# Tuning an antibody Fv against an FDX-ACB domain

The target was the FDX-ACB domain of the phenylalanine–tRNA ligase beta subunit from *Leptospira biflexa* serovar Patoc.

Target sequence: SHFPQGQLDLSLIMNESDPTESFANLVKTLRIPELESVFVQTIFQGESVGEGKKSVTYRFILMSYDKTFTQDRFKELSDRLVETAKSNGYSLR

Starting Fv, with heavy (HC) and light (LC) chains each numbered sequentially: VH: QVQLVQSGAEVKKPGASVKVSCKAFGYTFTDSDIHWVRQAPGQGLEWVGWIYAIDGDTNYAQKFQGRVTMTRDTSISTAYMELSRLRSDDTAVYYCARQLFGTLYFDIWGQGTMVTVSS VL: DIQMTQSPSSVSASVGDRVTIACRASESVLRALNWYQQRPGKAPQLLIYAANKLQSGVPSRFSGSGSGTDFTLTINSLQPEDFATYYCQQLFSPPFTFGGGTKLEIK

This is the structural model for those sequences.
């Protein structure tokens, strides 16, 4: 790449028994052209998250080969990922 | 008007190959995957595979691996599916369908192409 | 591969009836579950996506529900144009499999 990478983090609350890979797989199926990778950054369990729940932080690495990401594009992609999470029953942290 | 227009019906003998085209109108072709789905007479829908219009990457259902080749020509906004070593049970209507980036559904379908394999 | 099982395979109903069609995935597909309507001799058309969201132009008598493995399509107050075959499809993970279909016939 000749352009700076972008990075987005999204933290989701889910049941502790929910597979962390499910949301990552769903996002890959969206076929977002700028999405280079998505992976689990951290998992947290504790009283602030709730009994039987976990907080999973996903990191998204974004690439564009023909231009630098604008703030508007980052917001658009972030909003799309948030909506995808909410549409699939996840809560945001 | 957004649409996918497919090539006409084909009659083939066992062992031959068929190549079906799917031309996109009314949108930027490279903003999508093109999926291929077939339907044997009186039967349900069966996913064959997809081609990523921007870079030509493909994914095929295991059943068709080694017999199907999907390609595209971005200069004419057209996807192709070629199925080789045809058998009588490949007789079906073959549809192309669009998945726009950022979506999880097939919102536009081609009209279908009947491929008949008979001796 | 994720198997999609629809029930019933056919249903006979009258105009004005309420019909419910079930779709079950062999493993969780979250809400990446679509419903398509196919009229005889025609290509499938997207009806519902994300389990419960109506595609533009789809009448409000159609509704979808469910998440994970169990999903339902409901048609309230059937109209003559609703007699068709309905397919669910998961778009969670390839291969992107369809249910076997439910044929809705006029009683």
């Amino acid at each position: 790449s000749h352009f700076p990478q972008g990075q987005l983090d999204l933290s989701l609350i889910m049941n502790e028994s929910d597979p962390t890979e499910s949301f990552a797989n769903l996002v890959k199926t969206l076929r977002i052209p700028e999405l280079e990778s998505v992976f689990v950054q951290t998992i947290f369990q504790g009283e602030s998250v709730g009994e039987g729940k976990k907080s999973v932080t996903y990191r998204f690495i974004l690439m564009s080969y023909d231009k630098t990401f604008t703030q508007d594009r980052f917001k658009e992609l972030s909003d799309r990922l948030v909506e995808t999470a909410k549409s699939n029953g996840y809560s945001l942290r | 008007q957004v649409q996918l227009v497919q090539s006409g019906a084909e009659v083939k003998k066992p062992g031959a190959s068929v190549k079906v085209s799917c031309k996109a109108f009314g949108y930027t072709f490279t903003d999508s995957d093109i999926h291929w789905v077939r339907q044997a007479p009186g039967q349900g829908l069966e996913w064959v595979g997809w081609i990523y219009a921007i870079d030509g990457d493909t994914n095929y259902a295991q059943k068709f691996q080694g017999r199907v080749t999907m390609t595209r020509d971005t200069s004419i906004s057209t996807a192709y599916m070629e199925l080789s070593r045809l058998r009588s049970d490949d007789t079906a209507v073959y549809y192309c369908a669009r998945q726009l980036f950022g979506t999880l559904y097939f919102d536009i379908w081609g009209q279908g192409t009947m491929v008949t394999v008979s001796s | 591969d994720i198997q999609m099982t629809q029930s019933p395979s056919s249903v006979s109903a009258s105009v004005g009836d309420r019909v419910t069609i079930a779709c079950r995935a062999s493993e969780s597909v979250l809400r990446a579950l679509n419903w398509y309507q196919q009229r005889p001799g025609k290509a499938p058309q997207l009806l519902i996506y994300a389990a419960n969201k109506l595609q533009s132009g789809v009448p409000s008598r159609f509704s979808g529900s469910g998440s994970g493995t169990d999903f339902t399509l409901t048609i309230n107050s059937l109209q003559p144009e609703d007699f068709a075959t309905y397919y669910c499809q998961q778009l969670f993970s390839p291969p992107f499999t369809f249910g076997g279909g439910t044929k809705l016939e006029i009683k």

Every structure and outcome here was predicted, and nothing was measured.

## Around target Arg31 and the helix bearing Arg80

Trial 1, HC F101I/T103F in CDR-H3, probably scored below the starting design. HC Phe101 had rested against target Arg31 and Pro33, whereas isoleucine reached only the proline. HC Phe103 packed against target Arg80, which threonine had only grazed. Contacts shifted elsewhere too, and the starting design remained the parent sequence.

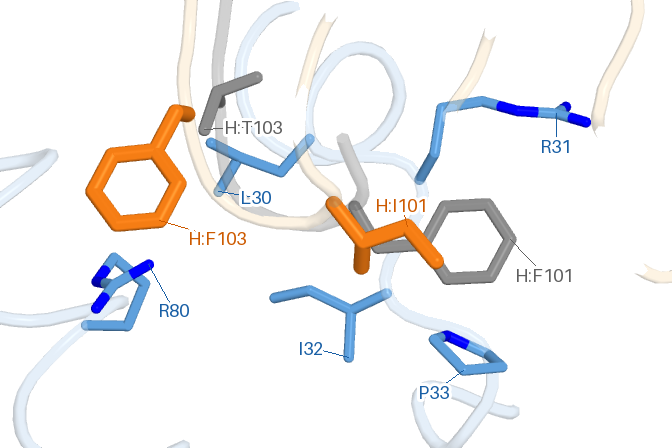
HC F101I/T103F, with old side chains in gray, new ones in orange, and target Leu30, Arg31, Ile32, Pro33 and Arg80 in blue. These views use one predicted model apiece and draw its polar contacts as dashes; the text goes by what most predictions agree on, which may be fewer bonds.

With HC W50Q and LC K53H in trial 2, the modelled interface probably deteriorated. In CDR-H2, HC Trp50 had lain against target Arg31, and glutamine hardly reached it. In CDR-L2, the shorter, mostly neutral histidine gave up the salt bridge from LC Lys53 to target Glu83.

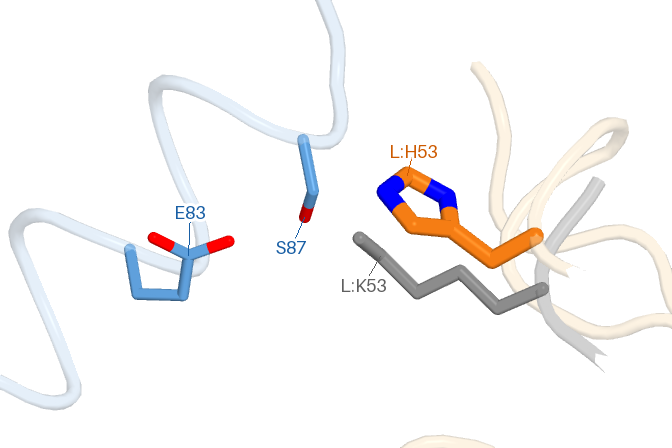
LC K53H beside target Glu83 and Ser87.

Trial 3 combined HC W50Y with LC R31K and scored below the parent sequence. Although aromatic, HC Tyr50 only brushed target Arg31. In CDR-L1, LC Lys31 kept the contacts with target Asn88 but lacked arginine's hydrogen bond to the backbone of target Ser87. Both swaps were conservative, yet either loss could have mattered.

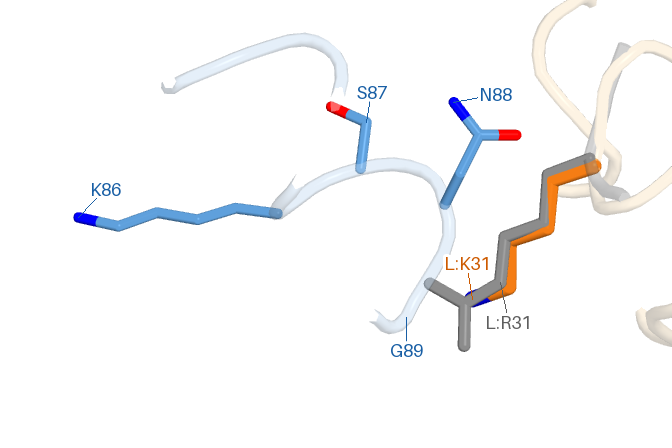
LC R31K with target Lys86, Ser87, Asn88 and Gly89.

In trial 4, HC W50D/T103F improved the modelled interface and became the parent sequence. HC Asp50 replaced aromatic packing with a salt bridge to target Arg31, offering a complementary charge that glutamine and tyrosine had lacked. HC Phe103 again lay against target Arg80, whose long, cationic side chain suits an aromatic partner. Both contacts plausibly helped, but neither mutation was tested alone.

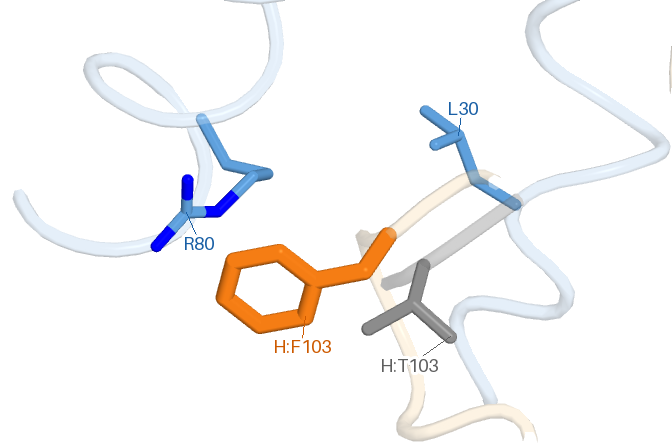
HC T103F near target Leu30 and Arg80.

Trial 5, HC Y52M with LC K53N, scored about level with the parent sequence and was not kept. In CDR-H2, HC Tyr52 had packed against target Arg31 and hydrogen-bonded to its backbone, while methionine scarcely touched it. LC Asn53 lost the bridge to target Glu83, and a backbone hydrogen bond to target Thr29 passed from LC Phe92 to LC Leu91. The contacts did not explain why the losses cost so little.

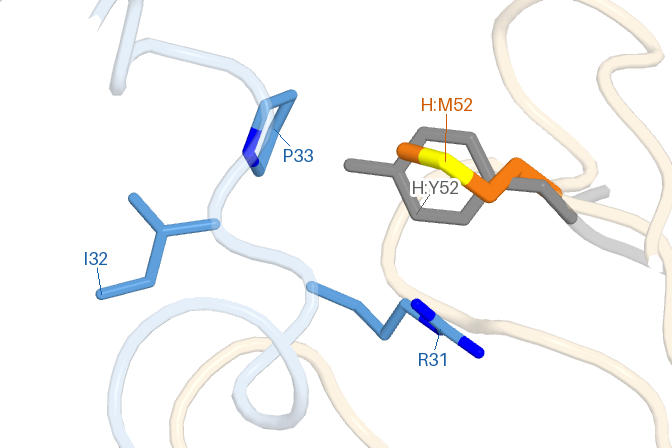
HC Y52M alongside target Arg31, Ile32 and Pro33.

HC D33Q/Y52D, in trial 6, scored slightly above the parent sequence and was carried forward. In CDR-H1, HC Gln33 packed against target Arg31 where aspartate had formed a salt bridge. Meanwhile, HC Asp52 traded tyrosine's contacts for a salt bridge to the same arginine. In effect a negative charge had moved around the pocket, which may be why the difference was small.

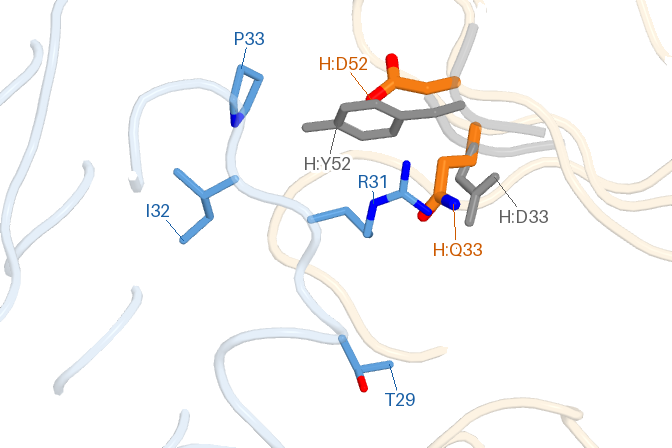
HC D33Q/Y52D with target Thr29, Arg31, Ile32 and Pro33.

## CDR-H3 and the light-chain edge

Trial 7 introduced HC F101L/L104K, and the modelled interface deteriorated sharply. The Fv could no longer be placed reliably, so its new contacts could not be read. HC Leu104 had sat against target Leu26, Thr29 and Leu30. Burying a lysine in that largely nonpolar patch would probably be costly, though losing the HC Phe101 ring may also have contributed.

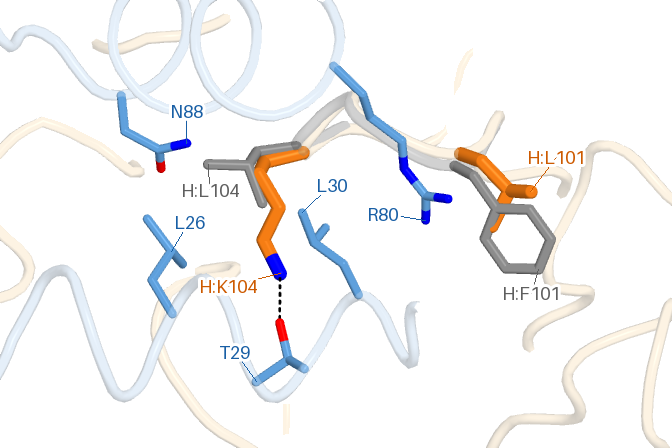
HC F101L/L104K, with the old binder laid onto the new pose, near target Leu26, Thr29, Leu30, Arg80 and Asn88.

In trial 8, LC R31H/K53Q scored far below the parent sequence. LC His31 preserved the contacts with target Ser87 and Asn88 and added a hydrogen bond to the latter's backbone. LC Gln53 lost hold of target Glu83 and Ser87, while HC Phe101 shifted from target Arg31 to target Ile32 and Arg73. Because trial 5 had tolerated losing the same salt bridge, that loss alone was a poor explanation for so large a drop.

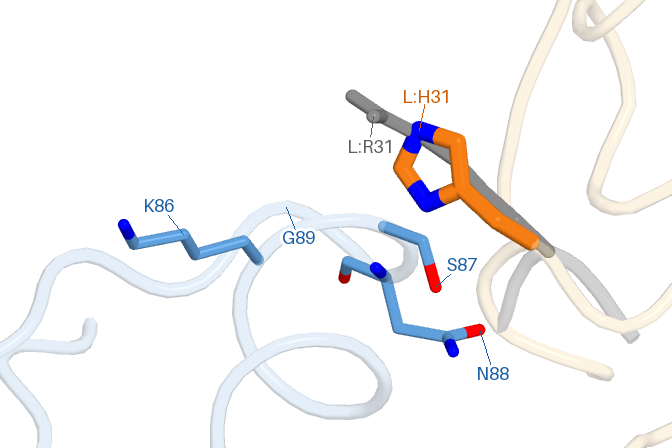
LC R31H beside target Lys86, Ser87, Asn88 and Gly89.

Trial 9, HC Q33D/Q99R, scored above the parent sequence and replaced it. The restored HC Asp33 bridged to target Arg31 again. In CDR-H3, HC Gln99 had hydrogen-bonded to the backbone of target Thr29; the longer arginine also reached the backbone of target Leu30 and packed against target Arg31. This brought like charges together, a pairing the nearby HC aspartates may have offset. HC Ile54 also gained contact with target Pro33. The two mutations' contributions could not be separated.

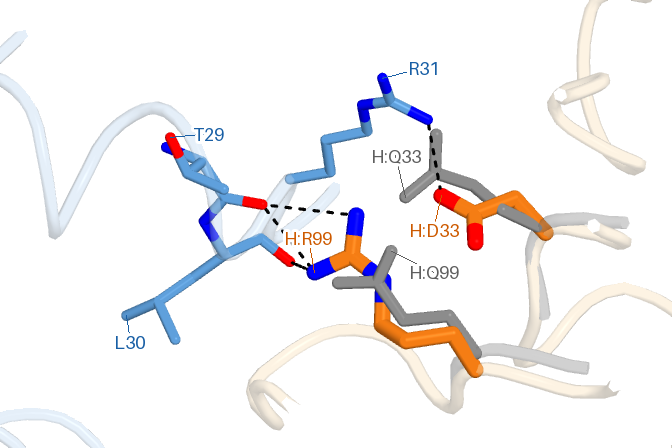
HC Q33D/Q99R with target Thr29, Leu30 and Arg31.

## The loops around target Thr29 and Leu30

HC R99N and LC S93D came together in trial 10, and the modelled interface deteriorated greatly, leaving no dependable binding mode. Asparagine was probably too short to reproduce the hydrogen bonds from HC Arg99 to the target backbone. In CDR-L3, LC Ser93 had only skimmed target Thr29, and an aspartate there had no evident positive partner.

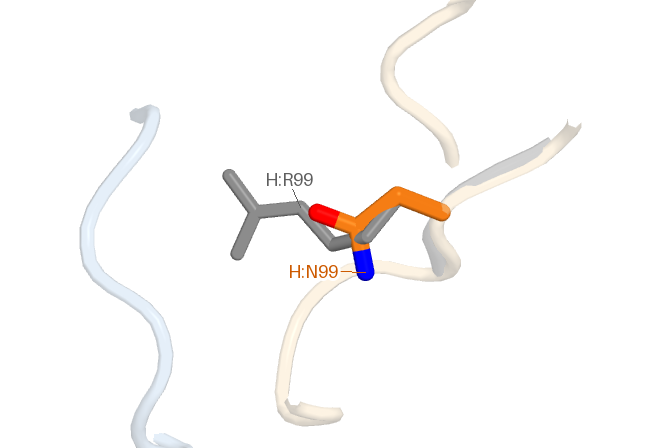
HC R99N, with the old binder laid onto the new pose and no target residue close enough to draw.

Trial 11 paired HC H35Y with LC L91Y and scored far below the parent sequence. HC His35 in CDR-H1 had made no consistent target contact, and LC Leu91 in CDR-L3 had merely grazed target Thr29. Lost contacts therefore did not explain why the docking became uncertain. The bulkier tyrosines may have crowded the region where the two antibody chains meet.

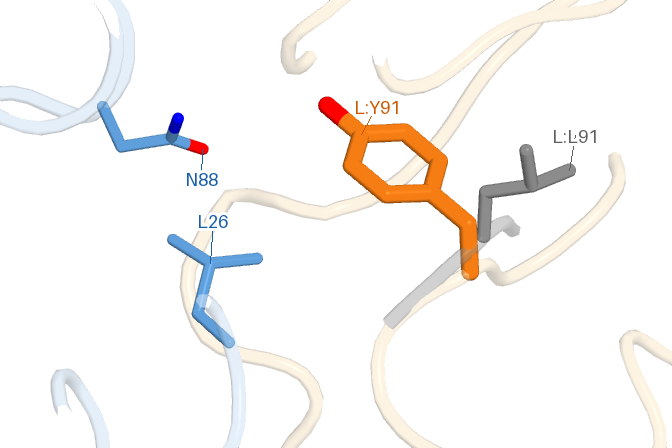
LC L91Y with target Leu26 and Asn88.

With HC F101E and LC A32V in trial 12, the modelled interface deteriorated severely, and no trustworthy complex emerged. Glutamate replaced the ring that had covered target Arg31 and Pro33, and a charge is a poor match for proline's nonpolar surface. LC Ala32 had hydrogen-bonded through its backbone to target Asn88, a close approach that branched valine might have hindered.

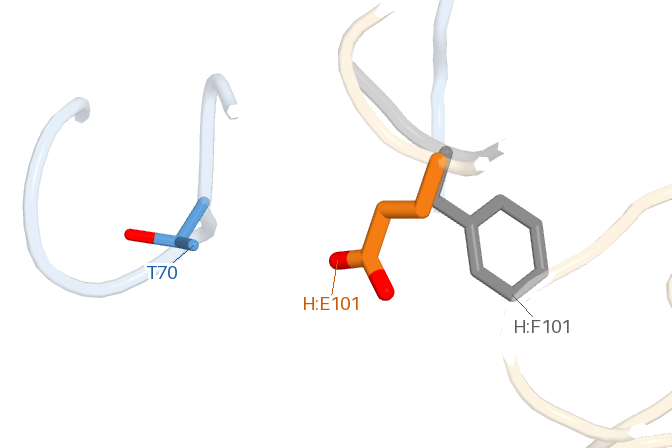
HC F101E near target Thr70, with the old binder superposed on the new pose.

Trial 13, HC G102S with LC L30H, fell far below the parent sequence and left the Fv's position unresolved. HC Gly102 had hydrogen-bonded to target Leu30, backbone to backbone, perhaps leaving no room for a side chain. LC Leu30 had nestled among target Ser22, Leu26, Asn88 and Tyr90, where the more polar histidine may have fitted poorly.

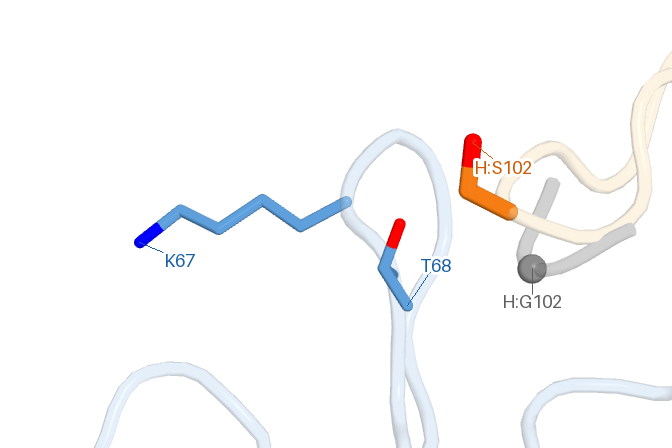
HC G102S near target Lys67 and Thr68, with the old binder laid onto the new pose.

In trial 14, HC R99Q/G102E scored far below the parent sequence, again without a reliable placement. HC Gln99 had supported a defined interface in earlier designs, so suspicion fell mainly on HC Glu102. Like serine, it added a side chain where the loop had run close to the target backbone, although neither trial isolated that change.

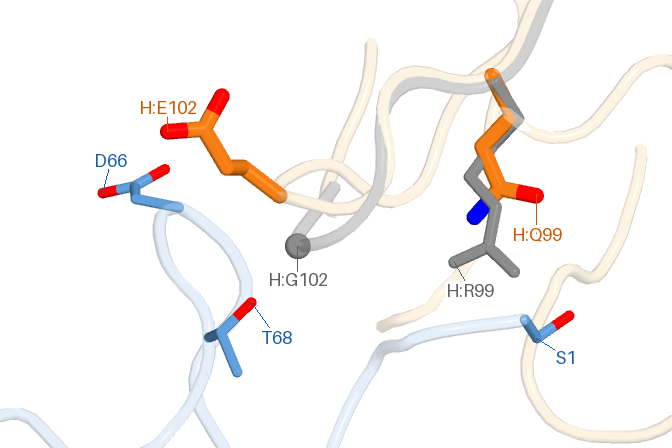
HC R99Q/G102E with target Ser1, Asp66 and Thr68, the old binder superposed on the new pose.

## The faces of the target helices

Trial 15 combined HC F103Q with LC F92I, and the modelled interface deteriorated. HC Gln103 only brushed target Leu30 and Arg80, giving up the ring's packing against the arginine. In CDR-L3, LC Ile92 retained phenylalanine's contacts with target Ser22, Leu26 and Thr29. Target Arg31 also exchanged its salt bridges to HC Asp33 and Asp50 for a bridge to HC Asp52. The contacts pointed more toward the HC mutation, without proving it responsible.

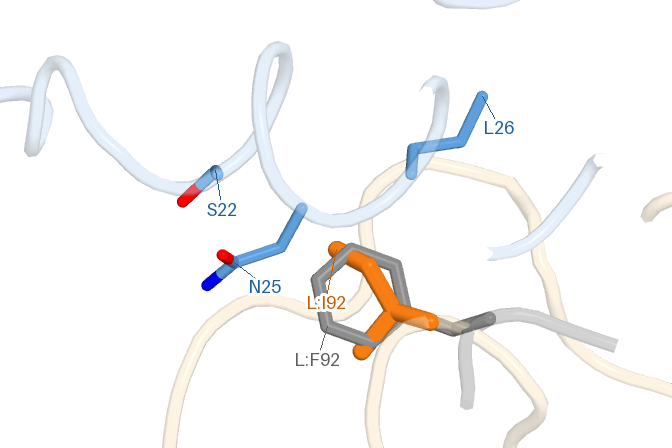
LC F92I beside target Ser22, Asn25 and Leu26.

## The whole interface

The best design came from trial 9 and carried HC W50D/Y52D/Q99R/T103F, with LC unchanged. It scored far above the start, and its interface was predicted with confidence.

Final sequence: VH: QVQLVQSGAEVKKPGASVKVSCKAFGYTFTDSDIHWVRQAPGQGLEWVGDIDAIDGDTNYAQKFQGRVTMTRDTSISTAYMELSRLRSDDTAVYYCARRLFGFLYFDIWGQGTMVTVSS VL: DIQMTQSPSSVSASVGDRVTIACRASESVLRALNWYQQRPGKAPQLLIYAANKLQSGVPSRFSGSGSGTDFTLTINSLQPEDFATYYCQQLFSPPFTFGGGTKLEIK

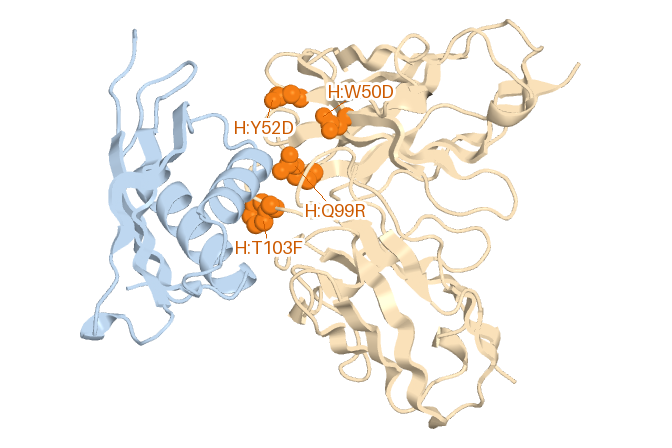
The final complex, with the target pale blue, the binder pale orange and side chains that differ from the start as orange spheres.

The predictions favored an acidic pocket for target Arg31. HC Asp33 and Asp50 supplied the salt bridges in the final model, while HC Asp52 did so in related designs. Alongside them, a long hydrogen-bond donor, HC Arg99, reached the backbone of target Thr29 and Leu30.

Elsewhere in CDR-H3, the models favored aromatic rings at HC 101 for target Arg31 and Pro33 and at HC 103 for target Arg80, glycine at HC 102, and a nonpolar leucine at HC 104. Hydrophobic LC Leu30, Phe92 and Phe96 covered the target helix from Ser22 to Thr29. LC Arg31 and the small LC Ala32 met target Asn88, and LC Lys53 paired with target Glu83, though that bridge appeared dispensable in one combination.

Since all mutations came in pairs, the cautions remained inferences. The predictions argued against charges at HC 101 or 104, any side chain at HC 102, removal of the CDR-H3 phenylalanine rings, a polar residue at LC 30, and added bulk at HC 35, LC 32 or LC 91.